Substitutions in a minibinder against a LysR substrate-binding domain

The starting design was a 64-residue minibinder that laid a strand, a helix and a long N-terminal loop against a LysR substrate-binding domain-containing protein from Pasteurellaceae. All structures and binding outcomes here came from computational prediction, and none was measured.

Target sequence: MVNEQIDVGFRFGMPDDNRLIIRQVGLVEDCIVASPTLLERCGTPENWQDLKNYPLSALFNPNTGRAYTWYLSHKTQFIPPRPKFTATCIADELTAVRQAQTIAFLPRFLCAPYLKSGELVELFPEFARKQWTAYVYRPYRNVTHPRVKIVFDWLVESIEALLREKK

Starting binder: MDFADHRFGEIVIRIKRLEGDIEDDKKLLESALLLVLFNGPSTVVVESEDAGVPIEFEKRRPRR

The two are predicted to dock like this:
Amino acid sequence: MVNEQIDVGFRFGMPDDNRLIIRQVGLVEDCIVASPTLLERCGTPENWQDLKNYPLSALFNPNTGRAYTWYLSHKTQFIPPRPKFTATCIADELTAVRQAQTIAFLPRFLCAPYLKSGELVELFPEFARKQWTAYVYRPYRNVTHPRVKIVFDWLVESIEALLREKK
Amino acid sequence: MDFADHRFGEIVIRIKRLEGDIEDDKKLLESALLLVLFNGPSTVVVESEDAGVPIEFEKRRPRR
Repeated sequence: MVNEQIDVGFRFGMPDDNRLIIRQVGLVEDCIVASPTLLERCGTPENWQDLKNYPLSALFNPNTGRAYTWYLSHKTQFIPPRPKFTATCIADELTAVRQAQTIAFLPRFLCAPYLKSGELVELFPEFARKQWTAYVYRPYRNVTHPRVKIVFDWLVESIEALLREKK
Repeated sequence: MDFADHRFGEIVIRIKRLEGDIEDDKKLLESALLLVLFNGPSTVVVESEDAGVPIEFEKRRPRR
């Protein structure tokens, strides 16, 4: 890792550093999505425990060497046991689910246009989804270069708008 | 709840370019943010020269 200064950052979870200027920018959650075409072909799961019997996508977690966990709620976790498709980025999972190849667990802001159009449907929407708080931060400095503040303010505005629009 | 197990990790931005038209920077940043948000673990570097490397996006693994 290159040892470099950070001018602006974005993360989930409040940064543990009191030398930062921190702005909370919204909440993010995931949803379970499938195309109506896949559900017509494979049936609709009646409960979340049936998900293991469906074609699933997964996202590779490089920290564990396994798939990222589907946090269906604060209490309920699911790891796709034999995913049909394992991706290294969520855009590829979105492509697979839109092509009726898989059921996927994807950020709501990513799915929102397709949920609105009916191209995708949400499964088990009654679950109280685990939510992550998103933060934009910058180091406190006695003198802050104007570009740092402009980039910080732009990032805050852009992410707030993204999360508001895609609710 | 383990923040290291969330999908987005952390995005860091390094601003090396201190001059030039800031509105060009904003358009470039918008495009880079979309790439970073929709792609997996990766670094997107938005630079001019250094003194001139202007802006660098890096998507890092979550830290504990």

The binder's first strand paired with a target strand, I11 and I13 making backbone hydrogen bonds to target F10, D7 and V8. Its N-terminal loop placed R7 against target L59, Y68 and F105, and F8 against target F12, V28, P107 and F109. Helix residues L29 and L33 covered target V151, W154, L155 and I159, while F38 reached target A91 and L110. Each trial made one substitution in the template, the best design up to that point.

Trial 1 was I15V. The isoleucine, in the first strand, packed against target D7, R147, V148 and V151 and hydrogen-bonded to D7 through its backbone. In this model, I15V appeared to leave the binder no better or worse at binding. The variant had no reliable pose, so whether the smaller valine kept those contacts remained uncertain. The template was unchanged.

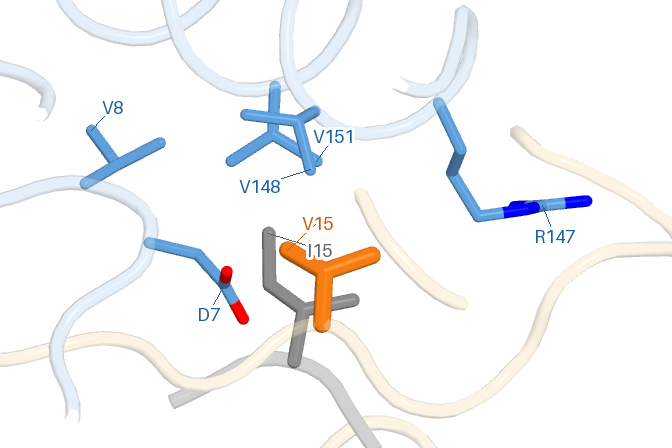
I15V beside target D7, R147, V148 and V151, with the old side chain gray, the new one orange and target residues blue. Only one of the repeated predictions is pictured each time, with dashes for its possible hydrogen bonds; the text counts only contacts that most of the models share.

Trial 2 made R14H in the same strand, where the arginine rested on target Q5. With this substitution, the complex was predicted to be more stable. Histidine only grazed target Q5, I6 and D7, but binder F38 gained packing on target F109, and binder F57 on target W154. Binder R17 no longer lay near the like-charged target R147, although binder R7 lost its salt bridge to target E93 and binder M1 left target K130. The benefit may have come from this wider resettling. R14H entered the template.

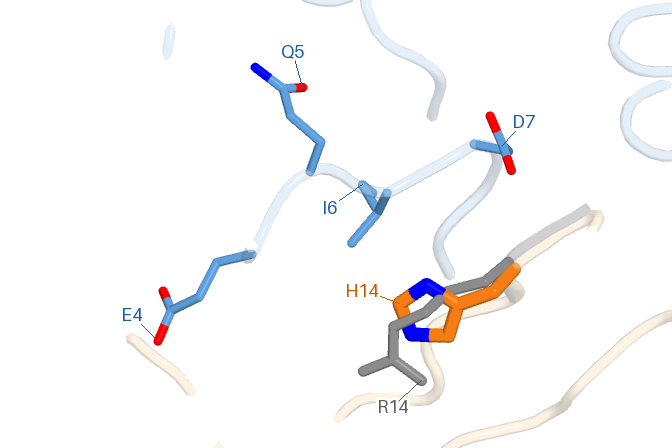
R14H with target E4, Q5, I6 and D7.

Trial 3 was R61F, in the C-terminal loop, where the arginine hydrogen-bonded to target N63. As a variant of the template, R61F was predicted to be a far stronger binder. The phenylalanine merely brushed target N63 and Y68, too little to explain so large a gain. Shedding a flexible, charged side chain from an arginine-rich tail may have helped. R61F was carried forward.

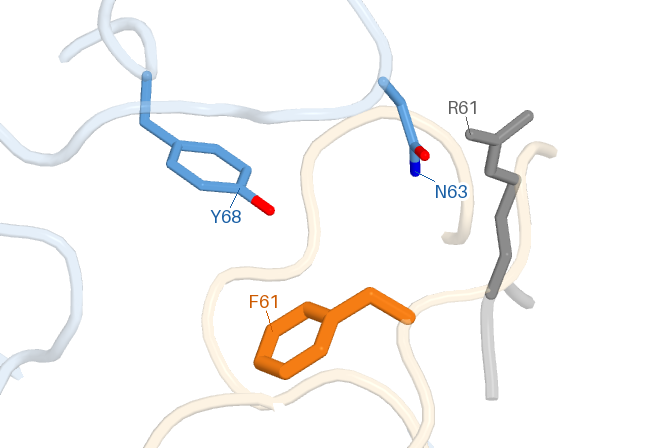
R61F with target N63 and Y68.

Trial 4 made G40D in the loop after the helix, where the glycine lightly touched target T88 and C89. The model suggested that G40D left the binder worse at binding. Aspartate made the same faint contacts, while binder R7 gained packing on target F105 and binder E30 lost it on target W154. Glycine allows backbone angles that other residues resist, and this loop may have needed them. The template kept G40.

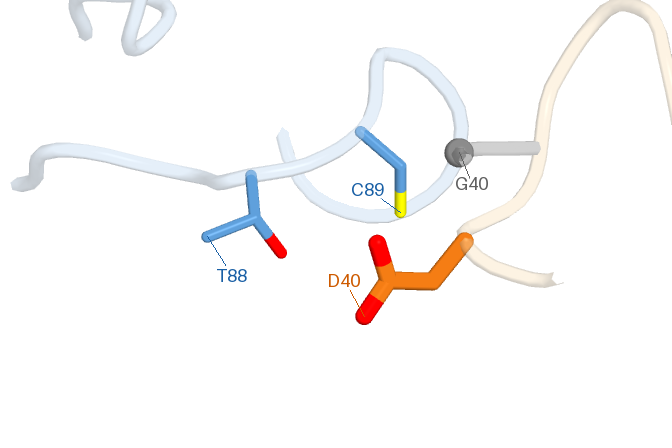
G40D with target T88 and C89.

Trial 5 was K16R, just past the first strand, at a lysine with no lasting target contact. The resulting complex was expected to be less stable. Arginine kept the positive charge and likewise found no steady partner, and binder I22 lost its packing on target V151. The contacts offered no clear cause, and K16 stayed.

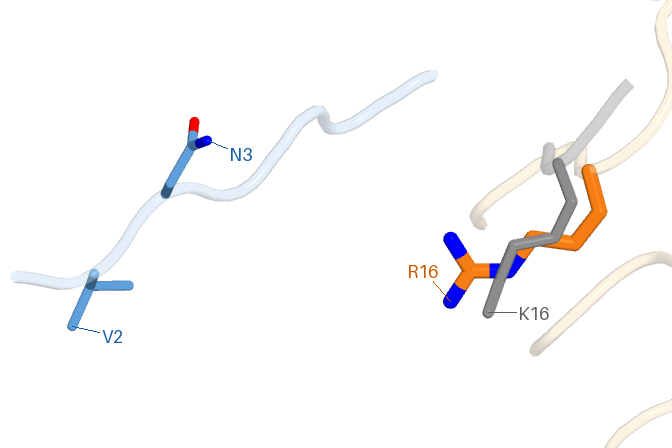
K16R with target V2 and N3.

Trial 6 made E56P in the third strand, where the glutamate had no consistent contact with the target. This variant was computed to be a far weaker binder, and it could not be placed reliably. Proline lacks a backbone amide hydrogen and fits poorly in most strands, so it probably disturbed the binder's own sheet. It was discarded.

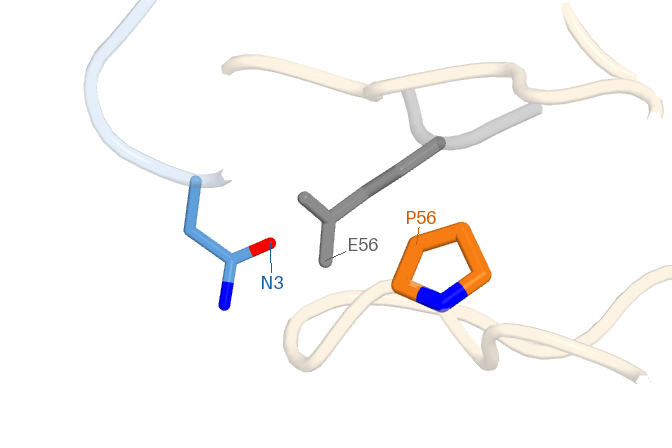
E56P near target N3, with the variant laid onto the earlier design's pose.

Trial 7 was I22R, in the loop before the helix. The isoleucine packed against target I150, V151 and W154. In the model, I22R left the binder much worse at binding. Arginine only skimmed target W154, and binder E30 lost its packing there. A charged side chain was probably a poor cover for this hydrophobic helix face, especially with the positive target R147 nearby. The template kept I22.

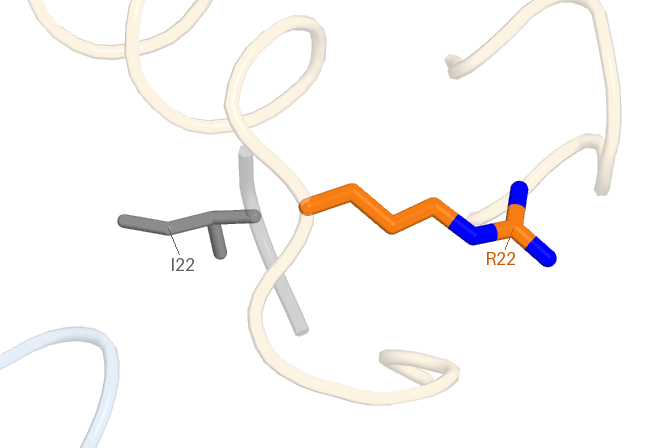
I22R with the old binder laid onto the new pose, and no target residue close enough to be drawn.

Trial 8 made H6A in the N-terminal loop, where the histidine's backbone hydrogen-bonded to target Y68. With alanine there, the predicted complex was less stable. A6 retained only a light touch on target Y68. Binder R60 gained a salt bridge to target E4, while binder I22 left target V151. Since the lost hydrogen bond came from the backbone, the histidine side chain may have helped position the loop. H6 was retained.

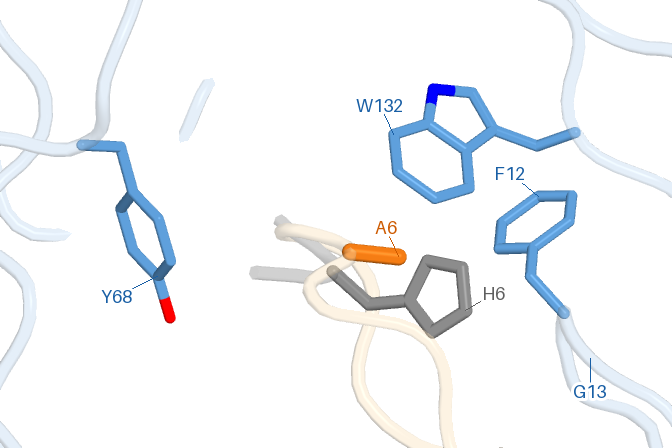
H6A with target F12, G13, Y68 and W132.

Trial 9 was N39D, just after the helix, where the asparagine grazed target C89 and A91. The variant was predicted to bind far more weakly than the template. Aspartate, nearly identical in shape, made the same marginal contacts, which suggested a problem of chemistry. A negative charge may have been costly beside these uncharged residues and the acidic target E93 a little further along. N39 stayed.

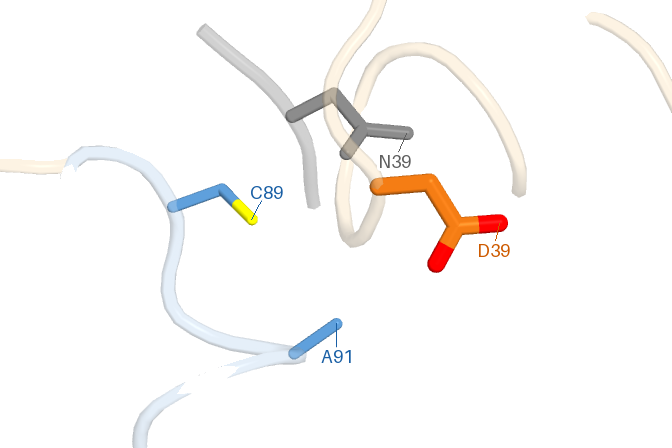
N39D with target C89 and A91.

Trial 10 made P62R in the C-terminal loop, where the proline's backbone hydrogen-bonded to target N63. P62R appeared to worsen modelled binding. The hydrogen bond disappeared and the arginine lay close to target R11, while binder A4 gained packing on target F12 and binder I22 lost it on target V151. Repulsion between the arginines and loss of proline's rigidity were both plausible causes. The template kept P62.

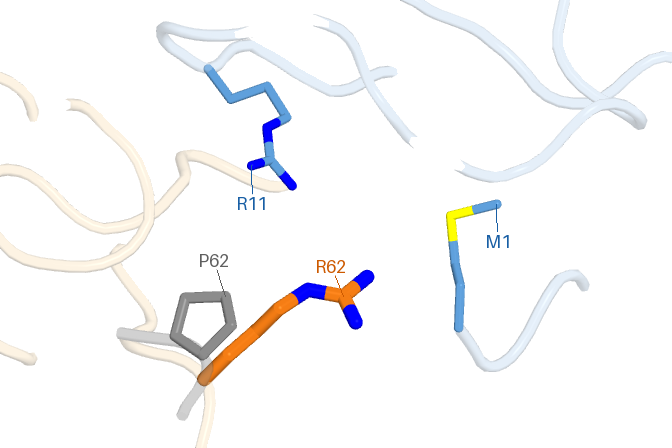
P62R with target M1 and R11.

Trial 11 was G40M, again replacing the glycine that lay lightly against target T88 and C89. This complex was predicted to be much less stable. Methionine did pack on target P62 and T88, so added contact was no guarantee of improvement. With both a charged and a hydrophobic replacement faring poorly, the likelier need was glycine's small size or backbone freedom. G40 remained.

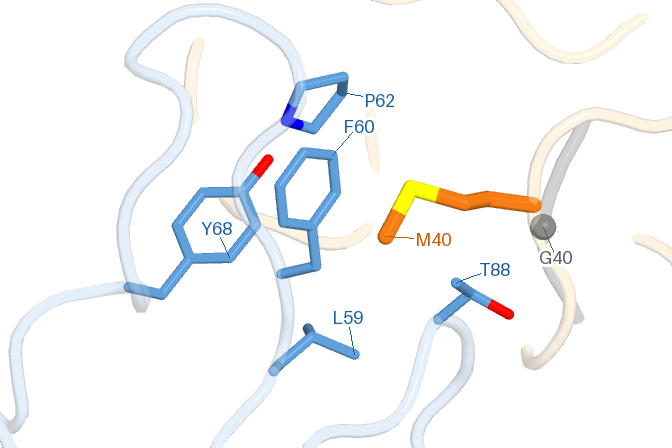
G40M with target L59, F60, P62, Y68 and T88.

Trial 12 made F8L in the N-terminal loop. The phenylalanine sat among target F12, I90, P107 and F109. Compared with the template, F8L was predicted to be a far stronger binder. Leucine kept all these partners. Binder D5 gained a hydrogen bond to target N61, and binder H6 traded its bond to target Y68 for packing and a hydrogen bond with target D30. Binder I22 and F38 lost packing on target V151 and F109, respectively. The smaller, more adaptable leucine probably filled the hydrophobic pocket while letting the loop settle better. F8L joined the template.

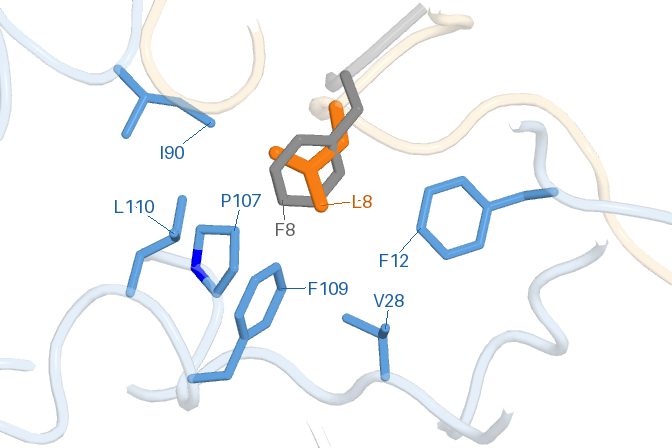
F8L with target F12, V28, I90, P107, F109 and L110.

Trial 13 was A4S in the same loop, where the alanine brushed target R11, F12, G13 and W132. In this model, A4S seemed to make the binder worse at binding. Serine touched the same residues just as lightly. Binder D5 exchanged its bond to target N61 for packing on target W132, and binder R7 and F38 lost packing on target P107 and I90, respectively. The added hydroxyl may have nudged the loop without finding a partner. A4 stayed.

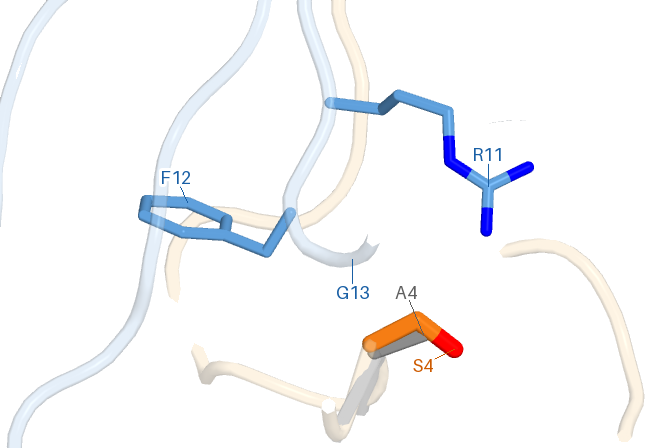
A4S with target R11, F12 and G13.

Trial 14 made F3D. The phenylalanine packed on target K130 and W132 and shared a backbone hydrogen bond with target G13. With aspartate, the complex was expected to be less stable. The backbone bond survived, but the packing vanished and no salt bridge to target K130 replaced it. Binder R7, L37 and F38 also lost packing, though F38 regained target F109. The ring probably supplied nonpolar surface that a short acid could not, and F3 was kept.

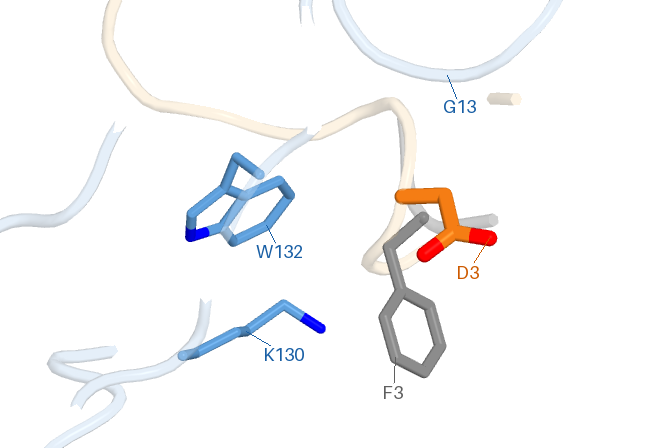
F3D with target G13, K130 and W132.

Trial 15 was E30Q, on the helix, where the glutamate by now only grazed target W154. The variant was computed to be a weaker binder. Glutamine made slight contact with target W154 and S158, which did not explain the decline. The glutamate's charge may have supported the binder's own helix, near K26 and K27. The template kept E30.

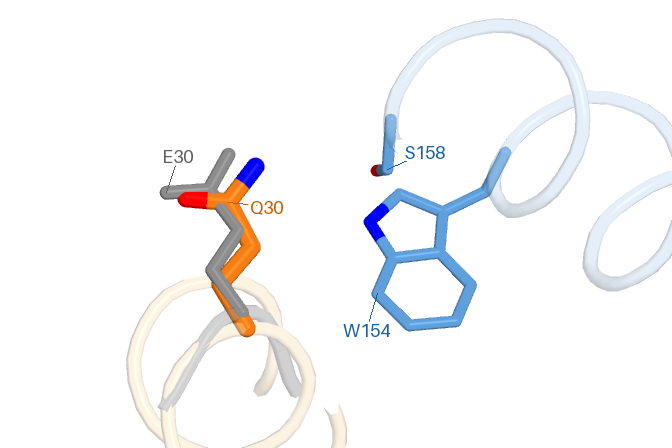
E30Q with target W154 and S158.

Trial 16 repeated K16R on the newer template, in which the lysine lightly touched target E4. The substitution again appeared to worsen predicted binding. Arginine held no steady contact. Binder D5 lost its bond to target N61, binder R7 left target P107, and binder F38 replaced L37 against target F109. The cause remained unclear, and K16 stayed.

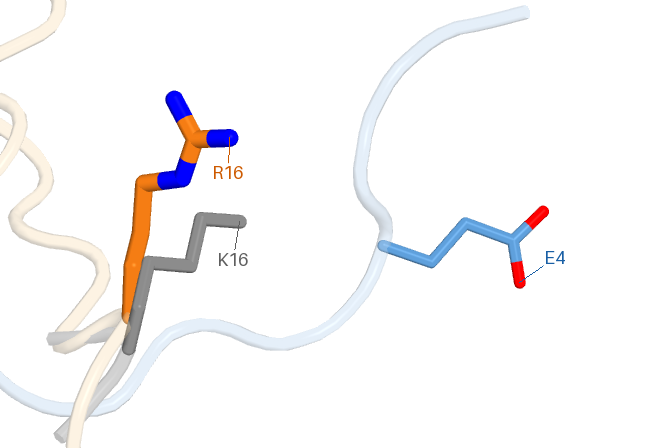
K16R with target E4.

The best design overall carried F8L, R14H and R61F. It was predicted to bind far better than the starting design, with a confidently modelled interface.

Final binder: MDFADHRLGEIVIHIKRLEGDIEDDKKLLESALLLVLFNGPSTVVVESEDAGVPIEFEKRFPRR

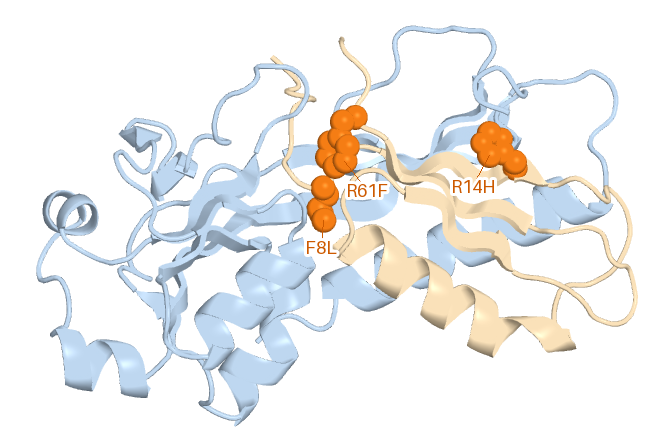
The whole final complex, with the target pale blue, the binder pale orange and side chains that differ from the start as orange spheres.

For this target, the predictions favor a paired strand flanked by hydrophobic contacts. In the final model, binder I11 and I13 paired with target F10 and V8. Binder I15, I22, L29 and L33 covered the target helix bearing V151 and W154, while binder F38 engaged target I90, A91, L94 and L110. Binder R7 lay against target L59, Y68 and F105. Of these, only positions 15 and 22 were tested, valine at 15 being inconclusive and arginine at 22 strongly disfavored.

Elsewhere in the binder, the predictions favor leucine over phenylalanine at 8, in the pocket of target F12, I90, P107 and F109. They favor an aromatic ring at 3 against target K130 and W132, histidine at 6 beside target D30, and histidine at 14 and phenylalanine at 61 in place of arginine. They also favor keeping A4, K16, E30, N39, G40 and P62, however modest their contacts. The changes to avoid are acids at 3 or 39, a side chain at 40, proline in the third strand, and added positive charge beside target R11.